# Editing a minibinder against an RNA 2',3'-cyclic phosphodiesterase

The surface our binder covers is a stretch of strands and neighbouring loops on the RNA 2',3'-cyclic phosphodiesterase of Salipaludibacillus. The strands offer a mix of aromatic, aliphatic and polar side chains, while the loops carry lysines, arginines and histidines. The binder is a helical protein of 63 residues. All structures and outcomes here are computed predictions, untested by experiment.

Target sequence: MSDFHSFIGIPLNQQINKVFSQLQSDYELEKYYKKIVDKHDFHLTLLYLGGWDAQNRVKLWERLNKRVNAYPTVSLRFQQLDFFGKPKQPGVFYVKAAENPHLSNLHTIFQEEAAALNFPLEKRSFKPHVTLAKRWKVTTSNKPKHWEFPMEMNDVFVTADTVCLYRVHPHKQSMYERLSTINLSE

Starting binder: MIDEKIDKMTAEELLDYMEKFDYKDLNIELYTTATIKIEQGQDDDEEMLSKLRKFIKNRLLKR

The predicted pose of the binder on its target:
């Protein structure tokens, strides 16, 4: 098998995807960003695997299926918009996930299982989020002054009941193909 | 000096350089990794920056 880029994340649902697509339009993100996340691609990343080889990826996914098939569903809350990168030309515009111990624990489980297979762990703190847009246009001026991060949005609640293994297709408009899922338990 | 300019570029500037000169298709794996690391708030990752700079400098030597 080829070593494509992959990651493990939580997909959203159709109604939440409509809300996040509306946020992309309301903030006119296509004026400022080279890449607007496709409405079918919204997700919360738990572990980015990059081009990790297929043997290790398959072993990891098998381990995770065994370890988290009884893991409870996670109630996600989104109430803020924030950014990564330069304050005046933010490279990433995202929806911030509220702190959630069950989500943090799920992230830790995935890191532990990957480390058991010698995957190099990310040392930075977990910052759960859903990217709406990325790649600030270098020819564009600074962000609008009324973008005062973090910005409030209407509360959105999502019951995360699945975890997906995704393949990245860097050339497609809809970049993320769902390869496999684990159903979480109530 | 071009090498010194490359060494001072941010991740976004290096990606724009790859796009401007159509180098992204020559190393789509590096380009994709960098865009995703930026998406995860890791635009200052030293290994990523080193790989981007090395790739661009190597392409400049071939020209």
């Amino acid at each position: 098998m080829s070593d494509f880029h992959s990651f493990i994340g939580i997909p959203l649902n159709q109604q939440i995807n409509k809300v996040f697509s509306q946020l992309q339009s309301d903030y006119e993100l296509e004026k400022y960003y080279k890449k607007i996340v496709d409405k079918h691609d919204f997700h919360l990343t738990l572990l980015y695997l990059g081009g990790w080889d297929a043997q290790n990826r398959v072993k990891l996914w098998e381990r995770l299926n065994k370890r988290v098939n009884a893991y409870p569903t996670v109630s996600l809350r989104f109430q803020q918009l924030d950014f990564f990168g330069k304050p005046k030309q933010p490279g990433v515009f995202y929806v911030k996930a509220a702190e959630n111990p069950h989500l943090s624990n799920l992230h830790t489980i995935f890191q532990e299982e990957a480390a058991a297979l010698n995957f190099p762990l990310e040392k930075r703190s977990f910052k759960p989020h859903v990217t709406l847009a990325k790649r600030w246009k270098v020819t564009t001026s600074n962000k609008p002054k009324h973008w005062e991060f973090p910005m409030e949005m209407n509360d959105v609640f999502v019951t995360a009941d699945t975890v997906c293994l995704y393949r990245v297709h860097p050339h497609k408009q809809s970049m993320y193909e769902r390869l496999s899922t684990i159903n979480l338990s109530e | 000096m071009i090498d010194e300019k490359i060494d001072k570029m941010t991740a976004e500037e290096l990606l724009d350089y790859m796009e401007k000169f159509d180098y992204k298709d020559l190393n789509i794996e590096l380009y994709t990794t960098a865009t995703i690391k930026i998406e995860q708030g890791q635009d200052d990752d030293e290994e990523m920056l080193s790989k981007l700079r090395k790739f661009i400098k190597n392409r400049l030597l071939k020209r």

At the start, Glu12, Asp16 and Glu19 in the binder's second helix face the target's Arg135. The third helix runs past the target's Pro170, Tyr48 and Lys134, and the following loop reaches its Arg124.

## Round 1: T10D

T10D is expected to help greatly compared with the starting design. Thr10, in a binder loop, only grazes the target's Lys86, whereas Asp10 forms a salt bridge with it. Pairing a carboxylate with the lysine's positive charge probably explains the gain, even though binder Glu12 loses its packing on the target's Arg135 and binder Tyr31 its hydrogen bond there. The edit is kept.

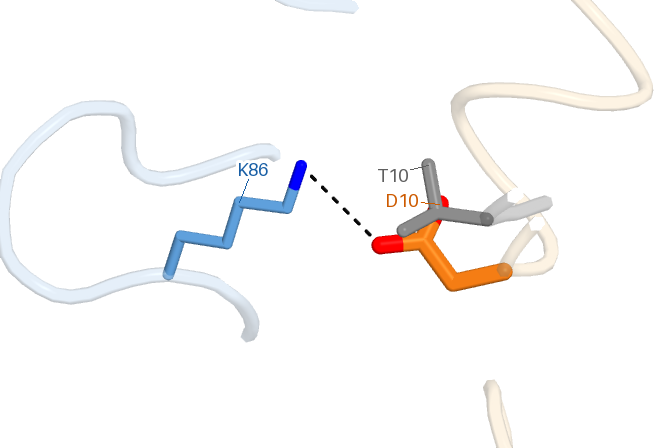
T10D beside the target's Lys86, with the old side chain in gray, the new one in orange and the target in blue. Each close-up shows one of several predicted models, with close polar atoms joined by dashes; only those that persist from model to model count as bonds in the text.

## Round 2: L26N/I36F

L26N/I36F is computed to be favorable. In the binder's third helix, Ile36 rests on the target's Tyr48, and the larger Phe36 reaches both Tyr48 and Thr45, while binder Gln40 loses its packing on Thr45. Binder loop position 26 makes no lasting contact either way. The broad aromatic ring is the likelier cause, although the edits are not separated. Both carry forward.

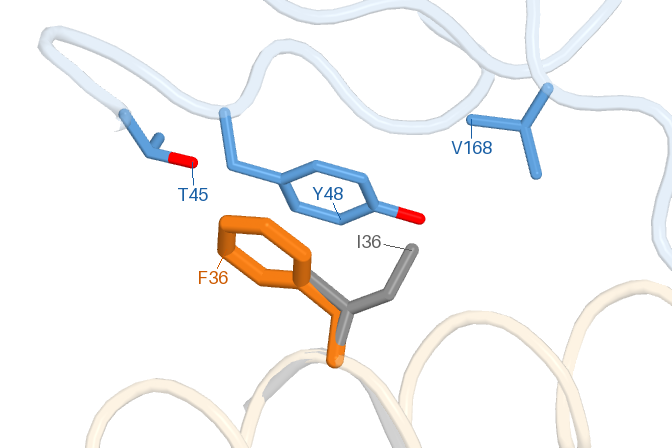
I36F with the target's Thr45, Tyr48 and Val168.

## Round 3: E12D/I38F/G41M/D45Q

Together, E12D/I38F/G41M/D45Q are expected to hurt badly. The variant cannot be placed reliably, so its contacts are unknown. Aspartate may be too short to keep binder Glu12's salt bridge to the target's Arg135. The other edited residues only brush the target, around Phe84, Val92 and Arg124, where added bulk or a lost charge could also matter. None is kept.

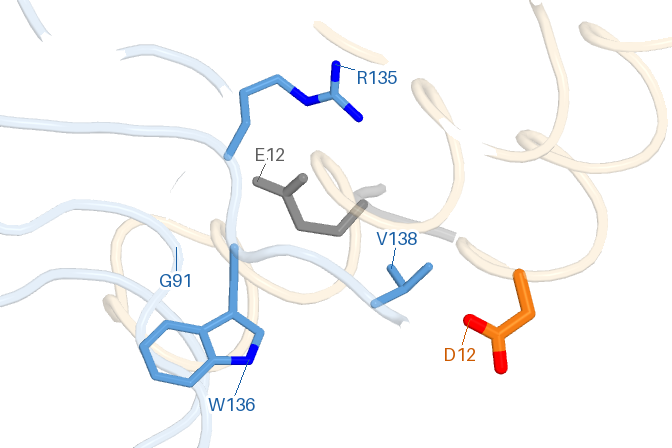
E12D laid onto the earlier design's pose, near the target's Arg135, Trp136 and Val138.

## Round 4: Y23W/I28L/R59Q/L61K

The set Y23W/I28L/R59Q/L61K is expected to help. In the binder's third helix, Ile28 lies against the target's Pro170, and Leu28 extends that contact to His171. Hydrogen bonds also appear from binder Asp25 to target His171 and from binder Glu29 to target His5.

Leucine branches farther from the backbone than isoleucine and may fit this loop better. The other edited positions make no steady contact, but could contribute through the binder's fold. All four edits join the best design so far.

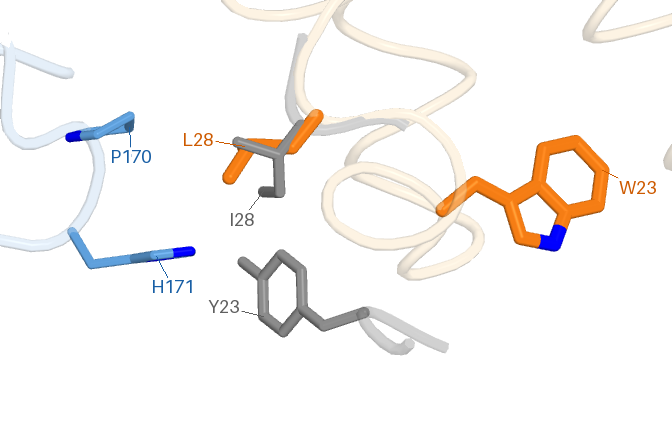
I28L and Y23W, shown with the target's Pro170 and His171.

## Round 5: E19Y

E19Y is computed to be strongly unfavorable. Glu19, in the binder's second helix, forms salt bridges with the target's Lys34 and Arg135. Tyr19 finds no stable partner, and binder Glu12 loses a backbone hydrogen bond to Arg135. A neutral ring apparently cannot replace a carboxylate beside these positive charges, so Glu19 stays.

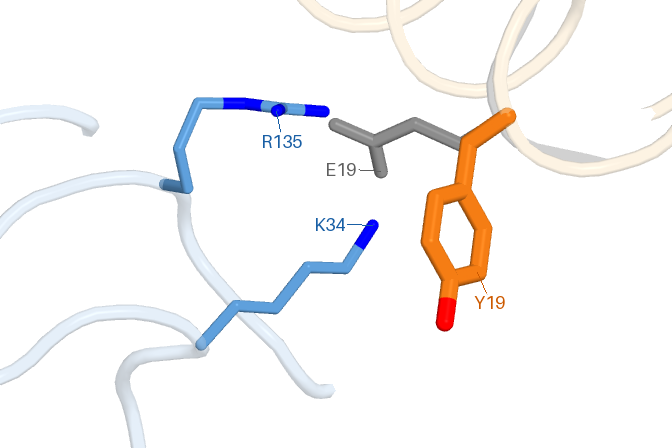
E19Y with the target's Lys34 and Arg135.

## Round 6: E19S/K24R/Q40R/D45G

E19S/K24R/Q40R/D45G is expected to hurt severely, and no trustworthy pose emerges. Serine removes the charge that binder Glu19 offers the target's Lys34 and Arg135. The other positions had only glancing contacts, but Q40R and D45G make the binder more positive still, plausibly a poor match near the target's Arg124. The blame cannot be divided, and the set is dropped.

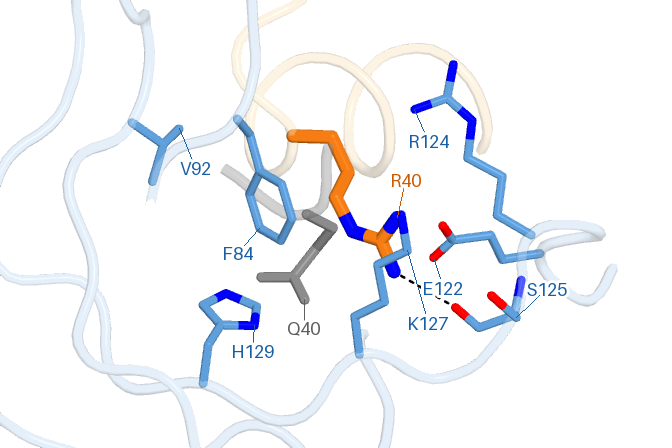
Q40R among the target's Phe84, Glu122, Arg124 and His129.

## Round 7: E19N

On its own, E19N is computed to be unfavorable. Binder Asn19 only skims the target's Arg135, and the salt bridges to it and Lys34 disappear. The penalty is milder than with tyrosine, perhaps because a small amide is easier to accommodate, but polarity alone seems insufficient. The glutamate is retained.

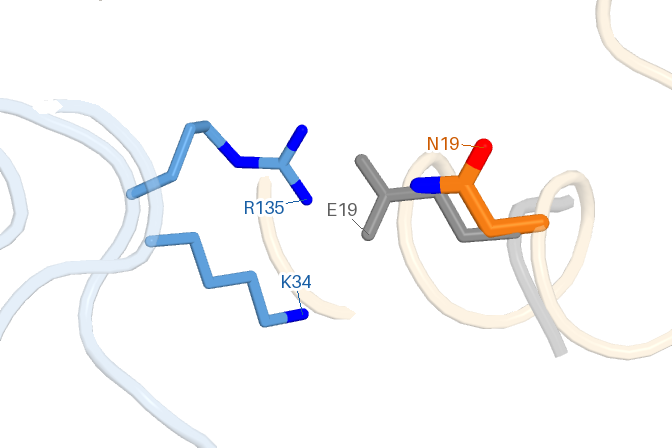
E19N beside the target's Lys34 and Arg135.

## Round 8: Y31A/F36Q

The pair Y31A/F36Q is computed to be highly unfavorable, leaving the binder's placement uncertain. Both edits strip rings from its third helix: Tyr31 had hydrogen-bonded to the target's Arg135, and Phe36 had covered the target's Thr45 and Tyr48. Either loss could be responsible, and neither edit is adopted.

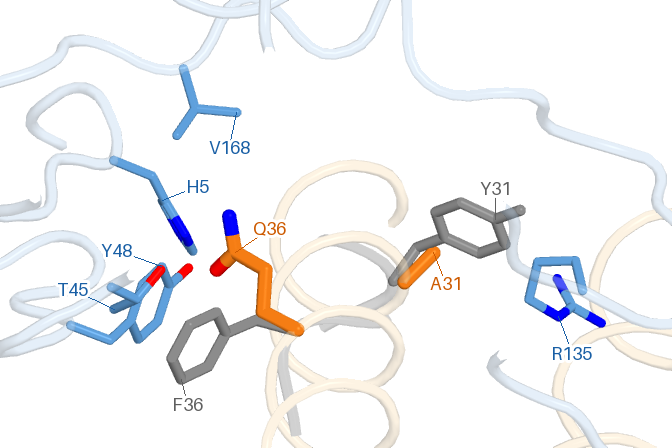
F36Q and Y31A laid onto the earlier design's pose, with the target's Thr45, Tyr48 and Arg135.

## Round 9: T32V/T35V

T32V/T35V is expected to hurt. Each edit swaps a hydroxyl for a methyl in the binder's third helix. Val32 keeps its contact with the target's His5 and adds Pro170, while Val35 still leans on the target's Lys134. However, the hydrogen bonds from binder Asp25 and Glu29 to target His171 and His5 vanish. Extra nonpolar contact seems not to repay that loss, and the threonines stay.

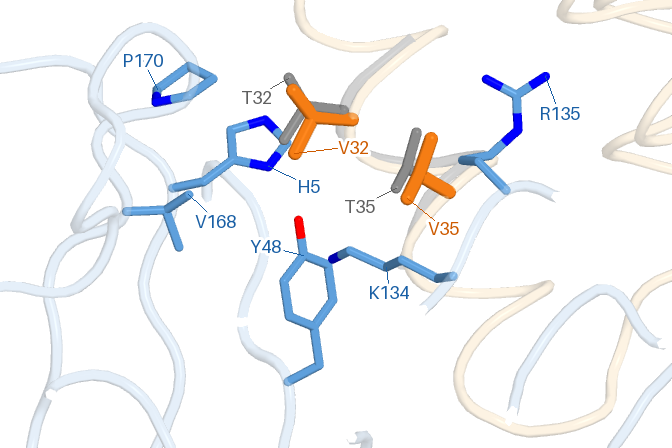
T32V and T35V with the target's His5, Lys134 and Pro170.

## Round 10: K24R/F36M

Against the best design so far, K24R/F36M is computed to be unfavorable. Binder Met36 keeps the target's Tyr48 but trades Thr45 for Phe7, and binder Gln40 takes up Thr45. Binder loop residue 24 loses its faint touch on the target's Pro170 and His171.

Binder Thr35 also leaves target Lys134, and binder Glu12 loses its backbone hydrogen bond. A flexible methionine may seat the helix less well than a ring, though K24R could share the blame. Both edits are discarded.

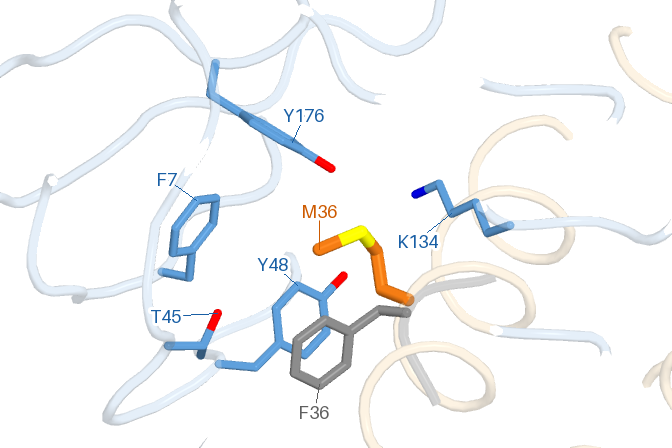
F36M with the target's Phe7, Thr45 and Tyr48.

## Round 11: E12K/F36I

E12K/F36I is expected to hurt a great deal. Binder Lys12 touches the target's Trp136, but gives up the salt bridge and backbone hydrogen bond to Arg135 and sits near Lys86, which probably repels it. Binder Ile36 contacts the target's Tyr48, Val168 and Tyr176 but misses Thr45.

Elsewhere, binder Glu39 gains a hydrogen bond to target Tyr176, while binder Tyr31 and Thr35 lose their holds on target Arg135 and Lys134. Earlier designs tolerate Ile36, making the charge reversal the stronger suspect. Neither edit is kept.

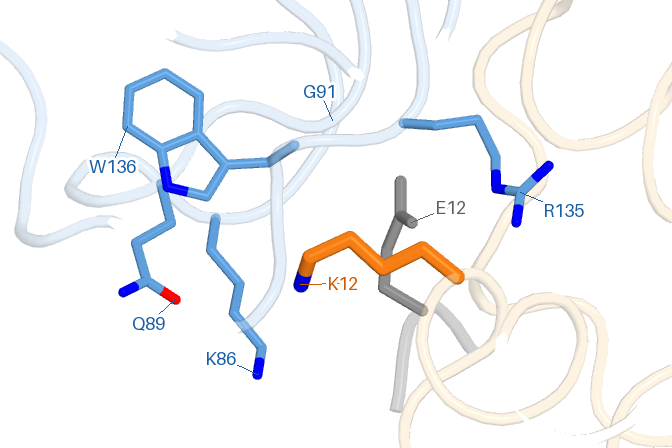
E12K near the target's Lys86, Arg135 and Trp136.

## Round 12: E13D/L28V/T32A/T35A

E13D/L28V/T32A/T35A is computed to be very unfavorable. Binder Asp13 preserves the salt bridge to the target's Lys86, but the shortened third-helix side chains fall away. Val28 leaves the target's Pro170 and His171, Ala32 hardly reaches its His5, and Ala35 leaves its Lys134. Hydrogen bonds from binder Glu12 and Asp25 go too. The combined loss of packing is a plausible cause, and the set is rejected.

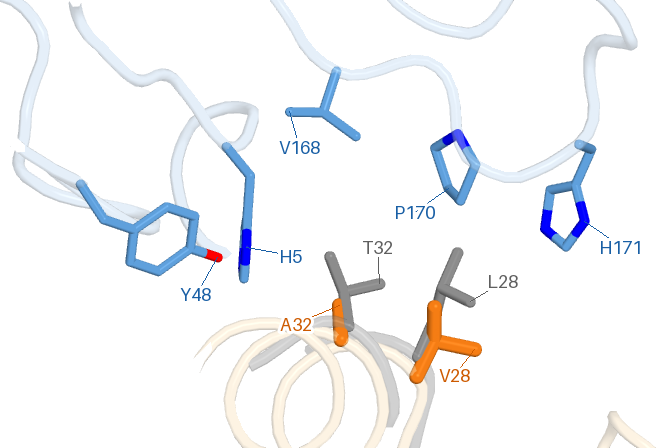
T32A and L28V with the target's His5, Pro170 and His171.

## Round 13: D10T/E13K/E19A/E39Y

The combination D10T/E13K/E19A/E39Y is expected to hurt sharply, and it yields no dependable pose. Every edit removes a binder acid that had a partner: Asp10 and Glu13 with target Lys86, Glu19 with target Lys34 and Arg135, and Glu39 with target Lys134. Glu39 also had hydrogen bonds to the target's Thr131 and, through backbone, His129. Lost charge pairing is the likely explanation, though no single edit is isolated. The acids remain.

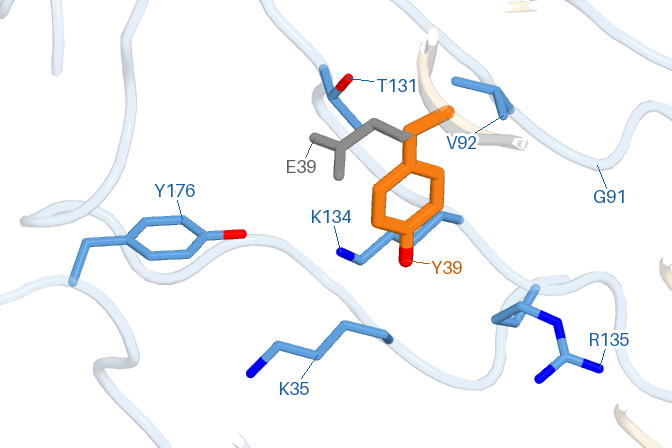
E39Y laid onto the earlier design's pose, near the target's Thr131, Lys134 and Tyr176.

## Round 14: Q42A

Q42A is expected to hurt. This binder loop residue lies against the target's Arg124 as either glutamine or alanine, so the local contact does not explain the result. Farther away, binder Gln40 gains packing on target Thr45, while binder Glu12 and Asp25 lose hydrogen bonds to target Arg135 and His171. That may reflect a small shift of the whole binder. Gln42 stays.

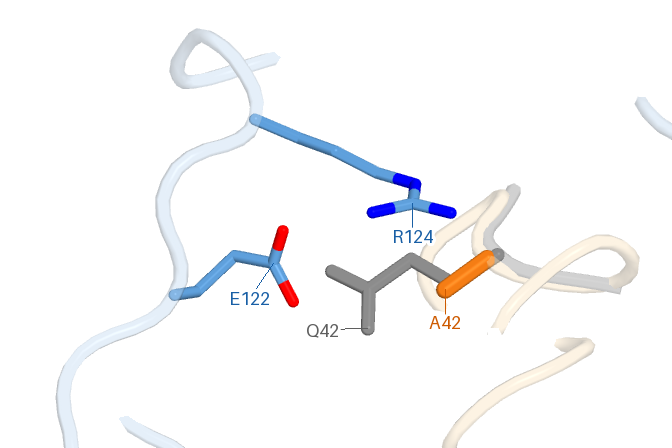
Q42A beside the target's Glu122 and Arg124.

## Round 15: K24R/D25I/I38K/G41A

K24R/D25I/I38K/G41A is computed to be strongly unfavorable. In the binder's loop, Ile25 cannot make aspartate's hydrogen bond to the target's His171, and Arg24 has no lasting contact. Binder positions 38 and 41 remain at the fringe of the target's Phe84, while binder Glu12 and Tyr31 lose hydrogen bonds to target Arg135. The lost bonds and a more positive charge may both contribute. The best design so far is unchanged.

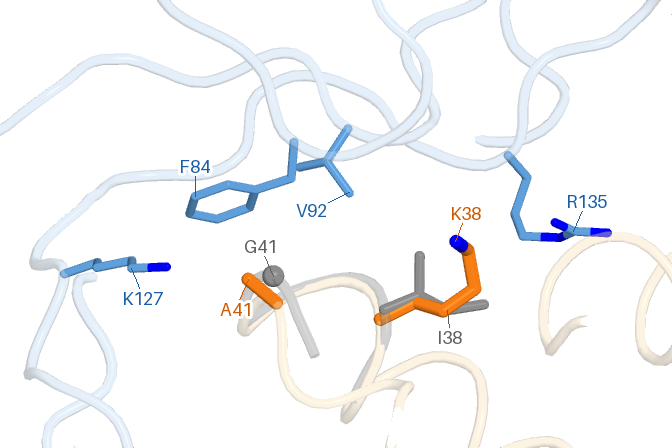
I38K and G41A with the target's Phe84, Val92, Lys127 and Arg135.

## Round 16: F36Q

By itself, F36Q is expected to hurt greatly. Binder Gln36 still meets the target's Tyr48 but no longer covers Thr45. Binder Thr35 leaves target Lys134, and binder Glu12 loses its backbone hydrogen bond to target Arg135. A flexible amide appears to be a poor substitute for a flat, nonpolar ring, and this edit could account for much of round 8's result. Phe36 is retained.

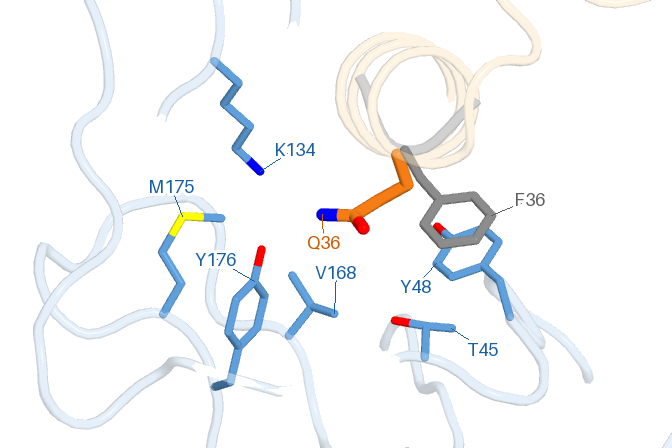
F36Q with the target's Thr45, Tyr48 and Lys134.

## What this target wants from a binder

The best design overall comes from round 4 and carries T10D/Y23W/L26N/I28L/I36F/R59Q/L61K. It is computed to be far more favorable than the start, with a confidently predicted interface.

Final binder: MIDEKIDKMDAEELLDYMEKFDWKDNNLELYTTATFKIEQGQDDDEEMLSKLRKFIKNQLKKR

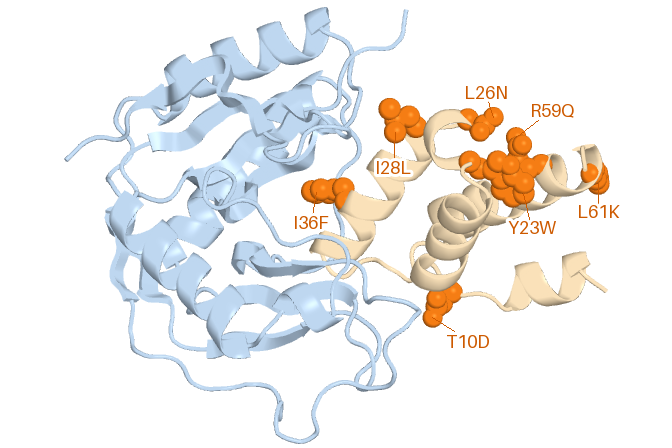
The whole final complex, with the target in pale blue, the binder in pale orange and side chains that differ from the start as orange spheres.

The predictions favor acids facing the target's basic residues. Binder Asp10 and Glu13 pair with target Lys86, binder Glu12 with target Arg135, and binder Asp16 and Glu19 with target Lys34 and Arg135. Farther along, binder Glu39 and Asp44 meet target Lys134 and Arg124, respectively. The evidence is cleanest at positions 10 and 19, where edits are tested alone.

Along the binder's third helix, the predictions favor phenylalanine at 36 over the target's Thr45 and Tyr48. Combined edits suggest, less firmly, leucine at 28 against the target's Pro170 and His171, and threonines at 32 and 35. The favored design also keeps Gln42 against target Arg124, along with hydrogen bonds from binder Asp25, Glu29 and Tyr31 to target His171, His5 and Arg135.

The edits to avoid, on these predictions, are those that neutralize or reverse the paired acids, replace the ring at 36 with a flexible or polar chain, or trim the side chains that rest on the target.